Client: The target is a sensory box sensor histidine kinase/response regulator from Sagittula, and the binder is a nanobody. Each chain is numbered sequentially from its first residue.
Target sequence: MPDKRVLIVDDNADLARLMAEICRVLGHDALVAQDLNSGLEALTAGPRVALTLVDVSLPGGRNGFDFVDQARAIQPDLVYALMSGLGSSAERPAHHEDTTVLQKPIPMDQLKAILGGLKKAP
Starting nanobody: QVQLQESGGGLVQAGGSLRLTCALSERLDSSARLGWFRQPPGKEREFVASLSESSGRTHYTDSVKGRFTISRDNAENTLYLQMNSLKTEDTAVYYCAAGYLFGPGSAAAYHYWGQGTQVTVSS

Folding the sequences together gives this model.
Amino acid sequence: MPDKRVLIVDDNADLARLMAEICRVLGHDALVAQDLNSGLEALTAGPRVALTLVDVSLPGGRNGFDFVDQARAIQPDLVYALMSGLGSSAERPAHHEDTTVLQKPIPMDQLKAILGGLKKAP
Amino acid sequence: QVQLQESGGGLVQAGGSLRLTCALSERLDSSARLGWFRQPPGKEREFVASLSESSGRTHYTDSVKGRFTISRDNAENTLYLQMNSLKTEDTAVYYCAAGYLFGPGSAAAYHYWGQGTQVTVSS
């Protein structure tokens, strides 16, 4: 199997840790970053990240859309989703009109499908 | 678990048209993305088109732009690929796909896959 490491970028430490635990129980290595800069460092610091889940709201007046813009400059083939309590209703920049924003908390059936797909990557 | 089933494939002469249909066994969340991929003989599976459930926006690989149209029938819970002006290089097994991730053109963004339908374009 290629890389199956999941990066979770969320300043809510308890939620991020819970999500990371779920990933690990389902057989995936998981990393947590609590802000934009540490998230970007995680993309470059070790084994390739196969999936990034990033909260729309990040500390320091930053947001997940800015994170993925910068992350794509590092890893152009990045596969990701944003997360928000507002789900697809979250306000977003015009260039992210088509970017996926999942509901927080992510429904378990969606999370299982997402993670199951990493193991079956064509 | 949603199941995807393609139909509408077949043999067609170059210049002709086909419409592929993908039946979804249940409605997906509005955050979902639907897509079509294809696997030409002896090649890897490649992206053809995608459609966002929430925005309705579509994306196409360059080689099919202007010839193929992806569309959605919410009442019948069906995804379509209308293929016009077909070329011999469009010969492939076509797969319907759905997922919850962003990464246009990447199969890794999709988690539900159909079994495929053969399209053969003869000269």
């Amino acid at each position: 199997m290629p890389d199956k490491r999941v990066l979770i970028v969320d300043d809510n430490a308890d939620l991020a840790r819970l999500m990371a635990e779920i990933c690990r129980v389902l057989g995936h290595d998981a990393l947590v970053a609590q802000d934009l800069n540490s998230g970007l460092e995680a993309l470059t610091a070790g084994p390739r990240v196969a999936l990034t889940l990033v909260d729309v709201s990040l500390p320091g007046g930053r947001n997940g859309f800015d994170f993925v813009d910068q992350a794509r400059a590092i890893q152009p083939d990045l596969v990701y989703a944003l997360m928000s309590g507002l789900g697809s209703s979250a306000e977003r920049p015009a260039h992210h009109e088509d970017t996926t924003v999942l509901q927080k908390p992510i429904p378990m059936d969606q999370l299982k499908a997402i993670l199951g797909g990493l193991k079956k990557a064509p | 678990q949603v199941q995807l089933q393609e139909s509408g494939g077949g043999l067609v002469q170059a210049g002709g048209s086909l419409r592929l249909t993908c039946a979804l066994s249940e409605r997906l969340d509005s955050s979902a993305r639907l897509g079509w991929f294809r696997q030409p003989p002896g090649k890897e599976r490649e992206f053809v088109a995608s459609l966002s459930e929430s925005s309705g926006r579509t994306h196409y690989t360059d080689s099919v732009k202007g010839r193929f149209t992806i569309s959605r029938d919410n009442a019948e819970n069906t995804l379509y690929l209308q293929m016009n002006s077909l070329k011999t290089e469009d010969t492939a097994v076509y797969y319907c796909a759905a997922g919850y991730l962003f990464g246009p053109g990447s199969a890794a963004a999709y988690h539900y896959w159909g079994q495929g339908t053969q399209v053969t374009v003869s000269s």
Everything here, structures and outcomes alike, is computed: a prediction model's view of the interface decides each label, not a laboratory assay.
The first round is R57N/A108I. In CDR2, the binder's Arg57 packs on target Glu97 and Asp98 and forms a salt bridge with Glu97. In CDR3, Ala108 just grazes target Val79. Before I put R57N/A108I on the order sheet, tell me: does it hurt binding to the target?

Consultant: No, it's predicted to be essentially neutral, so the baseline stays as it was. Asn57 hydrogen-bonds to Glu97 and Asp98, while Ile108 packs on target Ala121. The new polar contacts may make up for the lost salt bridge.

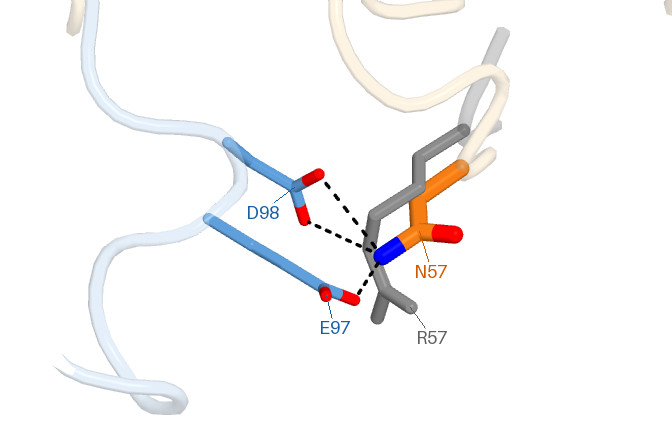
Close-up of R57N beside target Glu97 and Asp98, with the old side chain in gray, the new one in orange and the target's residues in blue. The close-ups each come from a single predicted structure, whose polar contacts are dashed; a bond that most other predictions lack is treated as absent in the text.

Client: Next is S55N/Y100D. Ser55, in CDR2, hydrogen-bonds to target Asp98; Tyr100, in CDR3, packs on target Gln110 and Ile114. How does S55N/Y100D change affinity for the target?

Consultant: It probably lowers it, and by a wide margin. The baseline stands. Asn55 only skims Glu97 and Asp98, and Asp100 hydrogen-bonds to Gln110 but no longer packs on Ile114. A charged side chain is likely a poor replacement for an aromatic ring beside greasy Ile114, though the pair can't be separated here.

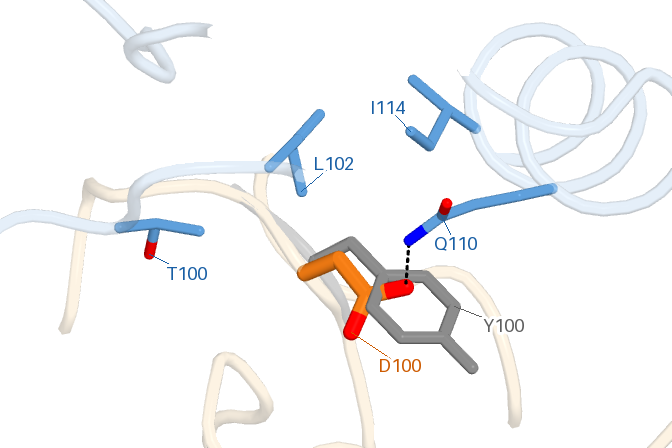
Close-up of Y100D, with target Thr100, Leu102, Gln110 and Ile114.

Client: Now S30M/Y112R. Ser30, in CDR1, hydrogen-bonds to target Ser88, and Tyr112, in CDR3, packs on target Ala113. Kindly let me know what you would expect S30M/Y112R to do to the strength of binding, if anything.

Consultant: Probably weaken it, so neither substitution is kept. Met30 finds no lasting contact, Arg112 only brushes Ala113, and the binder's His59 loses its hydrogen bond to Asp98. Arginine's charge probably gains little against a small, nonpolar alanine.

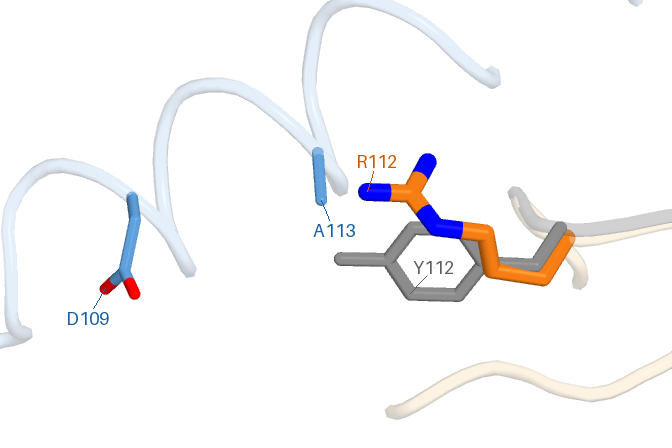
Close-up of Y112R, with target Asp109 and Ala113.

Client: Then S54Y/A109G. Ser54, in CDR2, lightly touches target Ser88; Ala109, in CDR3, lightly touches target Val79. Before I put S54Y/A109G on the order sheet, tell me: does it hurt binding to the target?

Consultant: Yes, binding is predicted to suffer, and the baseline holds. Yet Tyr54 packs on Ser88 and Arg92, and the binder's Arg57 adds a salt bridge with Asp98. Against that, Gly109 makes no steady contact and Arg33 loses its hydrogen bond to the backbone of Asp98. The contacts don't settle which change matters most.

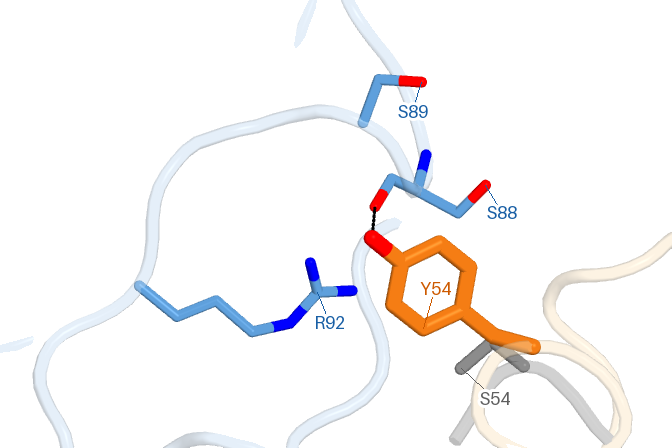
Close-up of S54Y, with target Ser88, Ser89 and Arg92.

Client: S31G comes alone. Ser31, in CDR1, makes only light contact with target Thr100, Val101, Leu102 and Gln110. How does S31G change affinity for the target?

Consultant: It probably lowers it, leaving the baseline unchanged. Gly31 does gain a hydrogen bond from its own backbone to Thr100. Even so, glycine has no side chain to offer and may leave the loop too flexible.

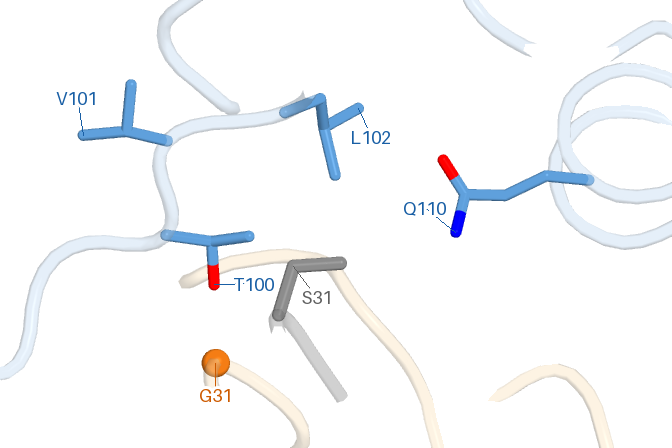
Close-up of S31G, with target Thr100, Val101, Leu102 and Gln110.

Client: The next round is D29R/L101F. Asp29, in CDR1, grazes target Gln110. Leu101, in CDR3, packs on target Leu51, Val79 and Ile114. Kindly let me know what you would expect D29R/L101F to do to the strength of binding, if anything.

Consultant: Probably weaken it, and badly. The baseline remains. Arg29 packs on Gln110 and Phe101 keeps all three of leucine's partners, though Ser30 loses its hydrogen bond to Ser88. The contact lists don't explain so large a drop; one possibility is that the bulkier ring fits less well among those greasy residues.

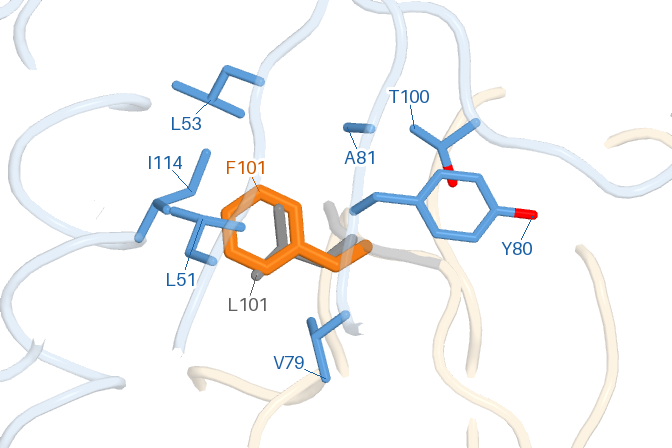
Close-up of L101F, with target Leu51, Leu53, Val79, Tyr80, Ala81, Thr100 and Ile114.

Client: Now S31V/F102Y. Ser31 has the same light contacts as before. Phe102, in CDR3, pairs backbone to backbone with target Tyr80 and packs on Tyr80, Asp98 and Thr99. Before I put S31V/F102Y on the order sheet, tell me: does it hurt binding to the target?

Consultant: No, it's actually predicted to help, and both substitutions enter the baseline. Val31 now packs on Leu102, while Tyr102 keeps every contact Phe102 had. Asp29 gains a hydrogen bond to Gln110, and Ser30 loses the one to Ser88. A nonpolar side chain facing Leu102 is a plausible reason, but the two changes aren't separated.

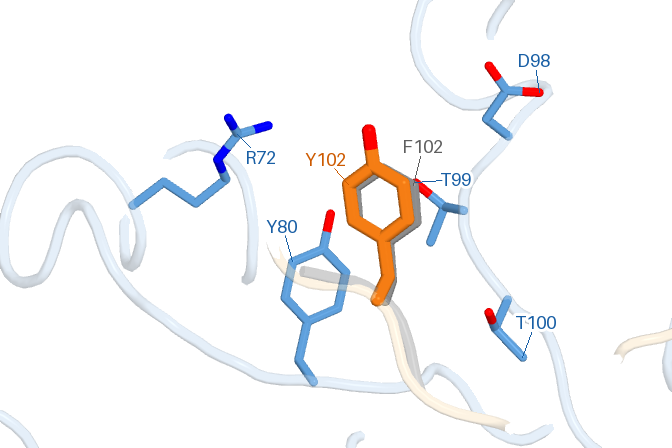
Close-up of F102Y, with target Arg72, Tyr80, Asp98, Thr99 and Thr100.

Client: From that baseline, V31S/A108E puts serine back at 31, where Val31 packs on target Leu102. Ala108 lightly touches target Val79 and Ala121. How does V31S/A108E change affinity for the target?

Consultant: It probably lowers it, so Val31 and Ala108 stay. Ser31 returns to light contacts, and Glu108 only grazes Val79. Both changes put a more polar side chain near nonpolar target residues, which may be the trouble, though neither can be blamed alone.

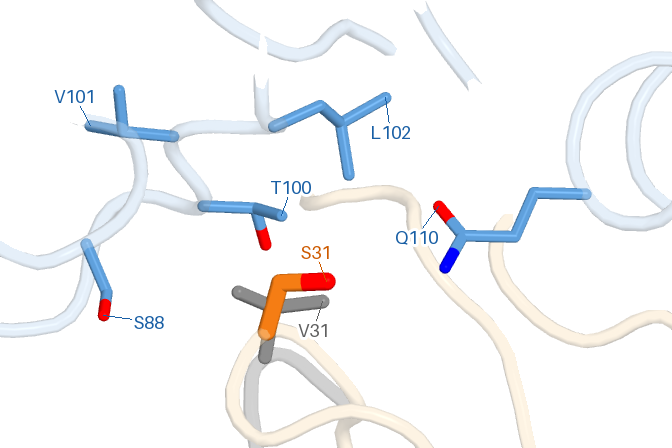
Close-up of V31S, with target Ser88, Thr100, Val101, Leu102 and Gln110.

Client: Y100V is a single substitution. Tyr100 still packs on target Gln110 and Ile114. Kindly let me know what you would expect Y100V to do to the strength of binding, if anything.

Consultant: Probably nothing much, so the baseline keeps Tyr100. Val100 still packs on Ile114, and its backbone hydrogen-bonds to Thr100. Elsewhere, Ser52 and Ser54 gain hydrogen bonds around Glu97 and Asp98, while Asp29, Val31 and Arg33 each lose a contact. Valine is nonpolar enough to hold on to Ile114, and the other gains and losses may roughly cancel.

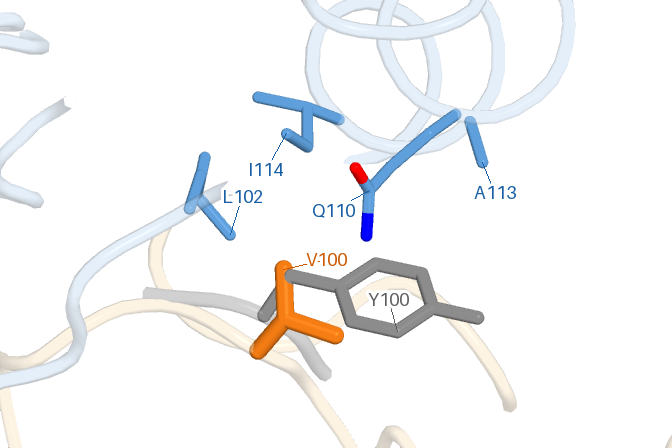
Close-up of Y100V, with target Leu102, Gln110, Ala113 and Ile114.

Client: Same position, different residue: Y100P, again replacing the tyrosine that packs on Gln110 and Ile114. Before I put Y100P on the order sheet, tell me: does it hurt binding to the target?

Consultant: Yes, binding is predicted to suffer, and Tyr100 stays. The binder shifts in its modelled position. Pro100 keeps only a backbone hydrogen bond to Thr100, with no packing on Ile114. Proline's rigidity probably suits this loop poorly.

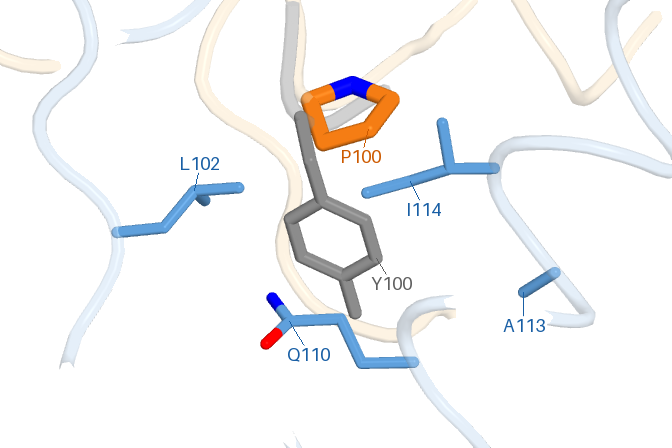
Close-up of Y100P, with target Leu102, Gln110, Ala113 and Ile114.

Client: Next, S52D/R57L, both in CDR2. Ser52 lightly touches target Asp98. Arg57 packs on Glu97 and Asp98 and now forms salt bridges with both. How does S52D/R57L change affinity for the target?

Consultant: It probably raises it, and both substitutions join the baseline. Asp52 packs on Asp98, and Leu57 still packs on Glu97 and Asp98 without any salt bridge. This is surprising: the pair gives up a positive charge and adds a negative one beside two acids. The contacts don't explain the gain.

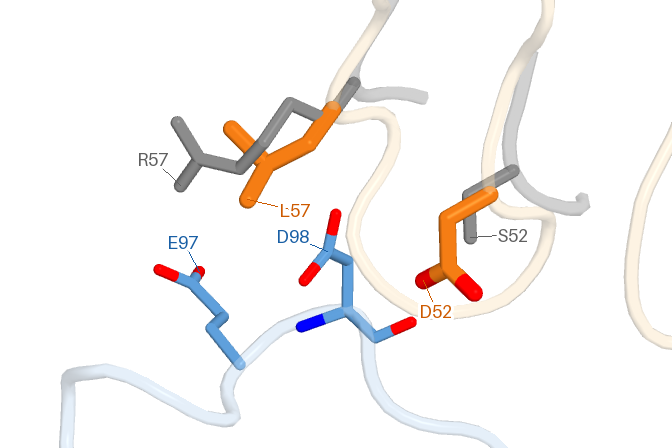
Close-up of R57L and S52D, with target Glu97 and Asp98.

Client: S55N returns with a new partner, as S55N/Y100M. Ser55 now packs on target Glu97, and Tyr100 on Gln110 and Ile114. Kindly let me know what you would expect S55N/Y100M to do to the strength of binding, if anything.

Consultant: Probably weaken it severely, so the baseline stands. Met100 keeps both of tyrosine's partners, but Asn55 has no steady contact. Arg33, His59 and Tyr112 also lose contacts with Thr100, Asp98 and Ala113 respectively. Suspicion falls on the larger Asn55, present in both heavy losses, but it was never tried alone.

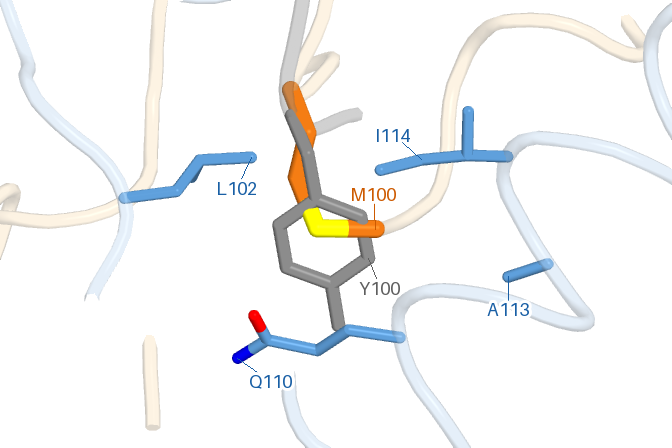
Close-up of Y100M, with target Leu102, Gln110, Ala113 and Ile114.

Client: A108V/Y112D is all CDR3. Ala108 packs on target Val79, and Tyr112 on target Ala113. Before I put A108V/Y112D on the order sheet, tell me: does it hurt binding to the target?

Consultant: Yes, binding is predicted to suffer greatly, and neither change is kept. The model can't place this variant reliably, so there are no new contacts to interpret. An acid in place of tyrosine beside nonpolar Ala113 is one likely problem; the share due to Val108 is unknown.

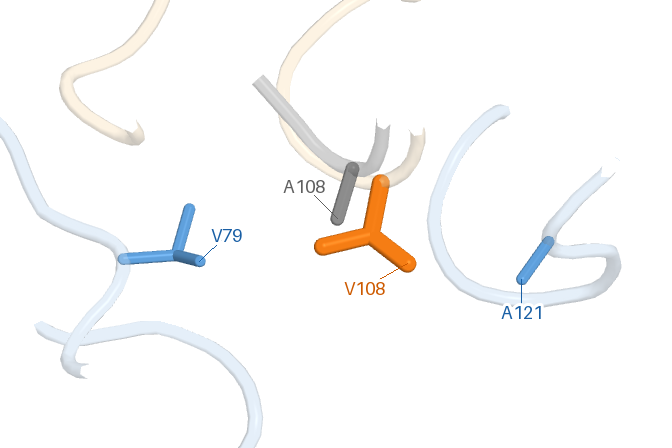
Close-up of A108V, with the variant laid onto the earlier design's pose, and target Val79 and Ala121.

Client: S54R stands alone. Ser54 currently has no steady contact with the target. How does S54R change affinity for the target?

Consultant: It probably raises it, and Arg54 enters the baseline. It forms a salt bridge with Glu97, hydrogen-bonds to that residue's backbone, and packs on Ser88 and Arg92. Attraction to Glu97 probably outweighs the like charge of nearby Arg92.

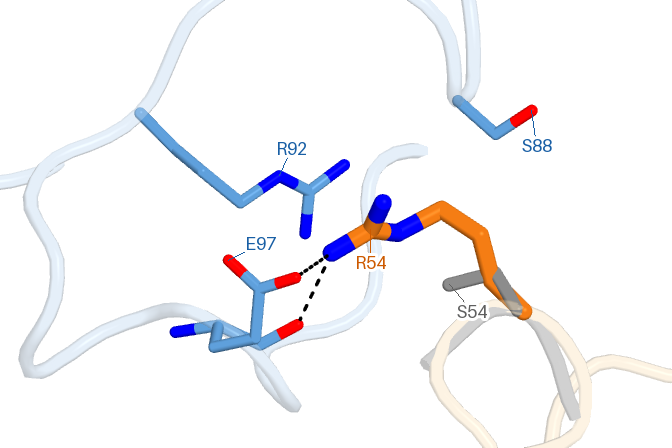
Close-up of S54R, with target Ser88, Arg92 and Glu97.

Client: Now R54Y/A108F. Arg54 has the contacts you just described, and Ala108 packs on target Val79. Kindly let me know what you would expect R54Y/A108F to do to the strength of binding, if anything.

Consultant: Probably weaken it drastically, so Arg54 and Ala108 remain. Again the model finds no dependable placement, so neither new side chain's contacts can be read. Tyrosine can't replace arginine's salt bridge with Glu97, which may be part of the loss, but Phe108 could be responsible too.

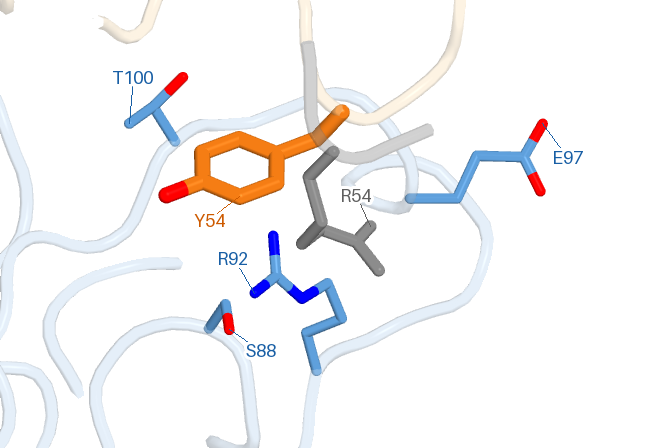
Close-up of R54Y, with target Ser88, Arg92, Glu97 and Thr100.

Client: Y102E is on its own. Tyr102 pairs backbone to backbone with target Tyr80 and packs on Tyr80 and Asp98. Before I put Y102E on the order sheet, tell me: does it hurt binding to the target?

Consultant: Yes, binding is predicted to suffer badly, and Tyr102 stays. Glu102 keeps the backbone pairing and even gains hydrogen bonds to Thr100, but it no longer packs on Asp98. A charged chain probably can't stand in for the aromatic ring here.

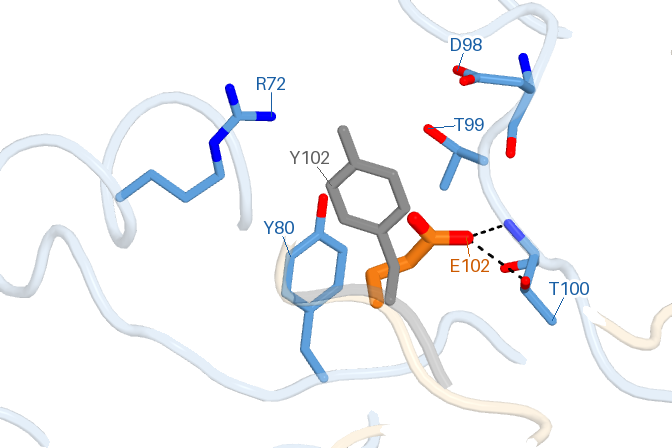
Close-up of Y102E, with target Arg72, Tyr80, Asp98, Thr99 and Thr100.

Client: Which design comes out best overall?

Consultant: The baseline set by S54R, which carries S31V, S52D, S54R, R57L and F102Y. It is predicted to be far better than the start.
Final nanobody: QVQLQESGGGLVQAGGSLRLTCALSERLDSVARLGWFRQPPGKEREFVASLDERSGLTHYTDSVKGRFTISRDNAENTLYLQMNSLKTEDTAVYYCAAGYLYGPGSAAAYHYWGQGTQVTVSS

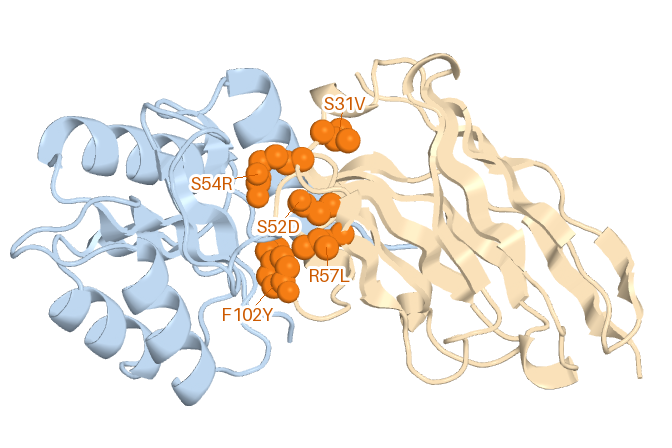
The whole final complex, with the target in pale blue, the binder in pale orange, and the side chains that differ from the start as orange spheres.

Client: So what does this target want from a binder?

Consultant: The predictions favor a CDR3 that is greasy and aromatic. Leu101 sits among Leu51, Val79, Tyr80 and Ile114, and the one attempt to enlarge it, made alongside D29R, fares much worse. Position 102 wants an aromatic ring, not an acid. Position 100 accepts tyrosine or valine, but not proline. Tyr112 looks worth keeping against Ala113, since arginine and aspartate both appear in losing pairs. Ala108 is best left small: isoleucine is tolerated, while valine, phenylalanine and glutamate all appear in losing pairs.

In CDR2, the clearest gain is arginine at 54, reaching Glu97. Position 57 doesn't seem to need a charge, as leucine there is part of a winning pair, with Asp52. Keep Ser55, because asparagine features in two heavy losses, though never alone. In CDR1, valine at 31 looks favorable facing Leu102, and glycine should be avoided.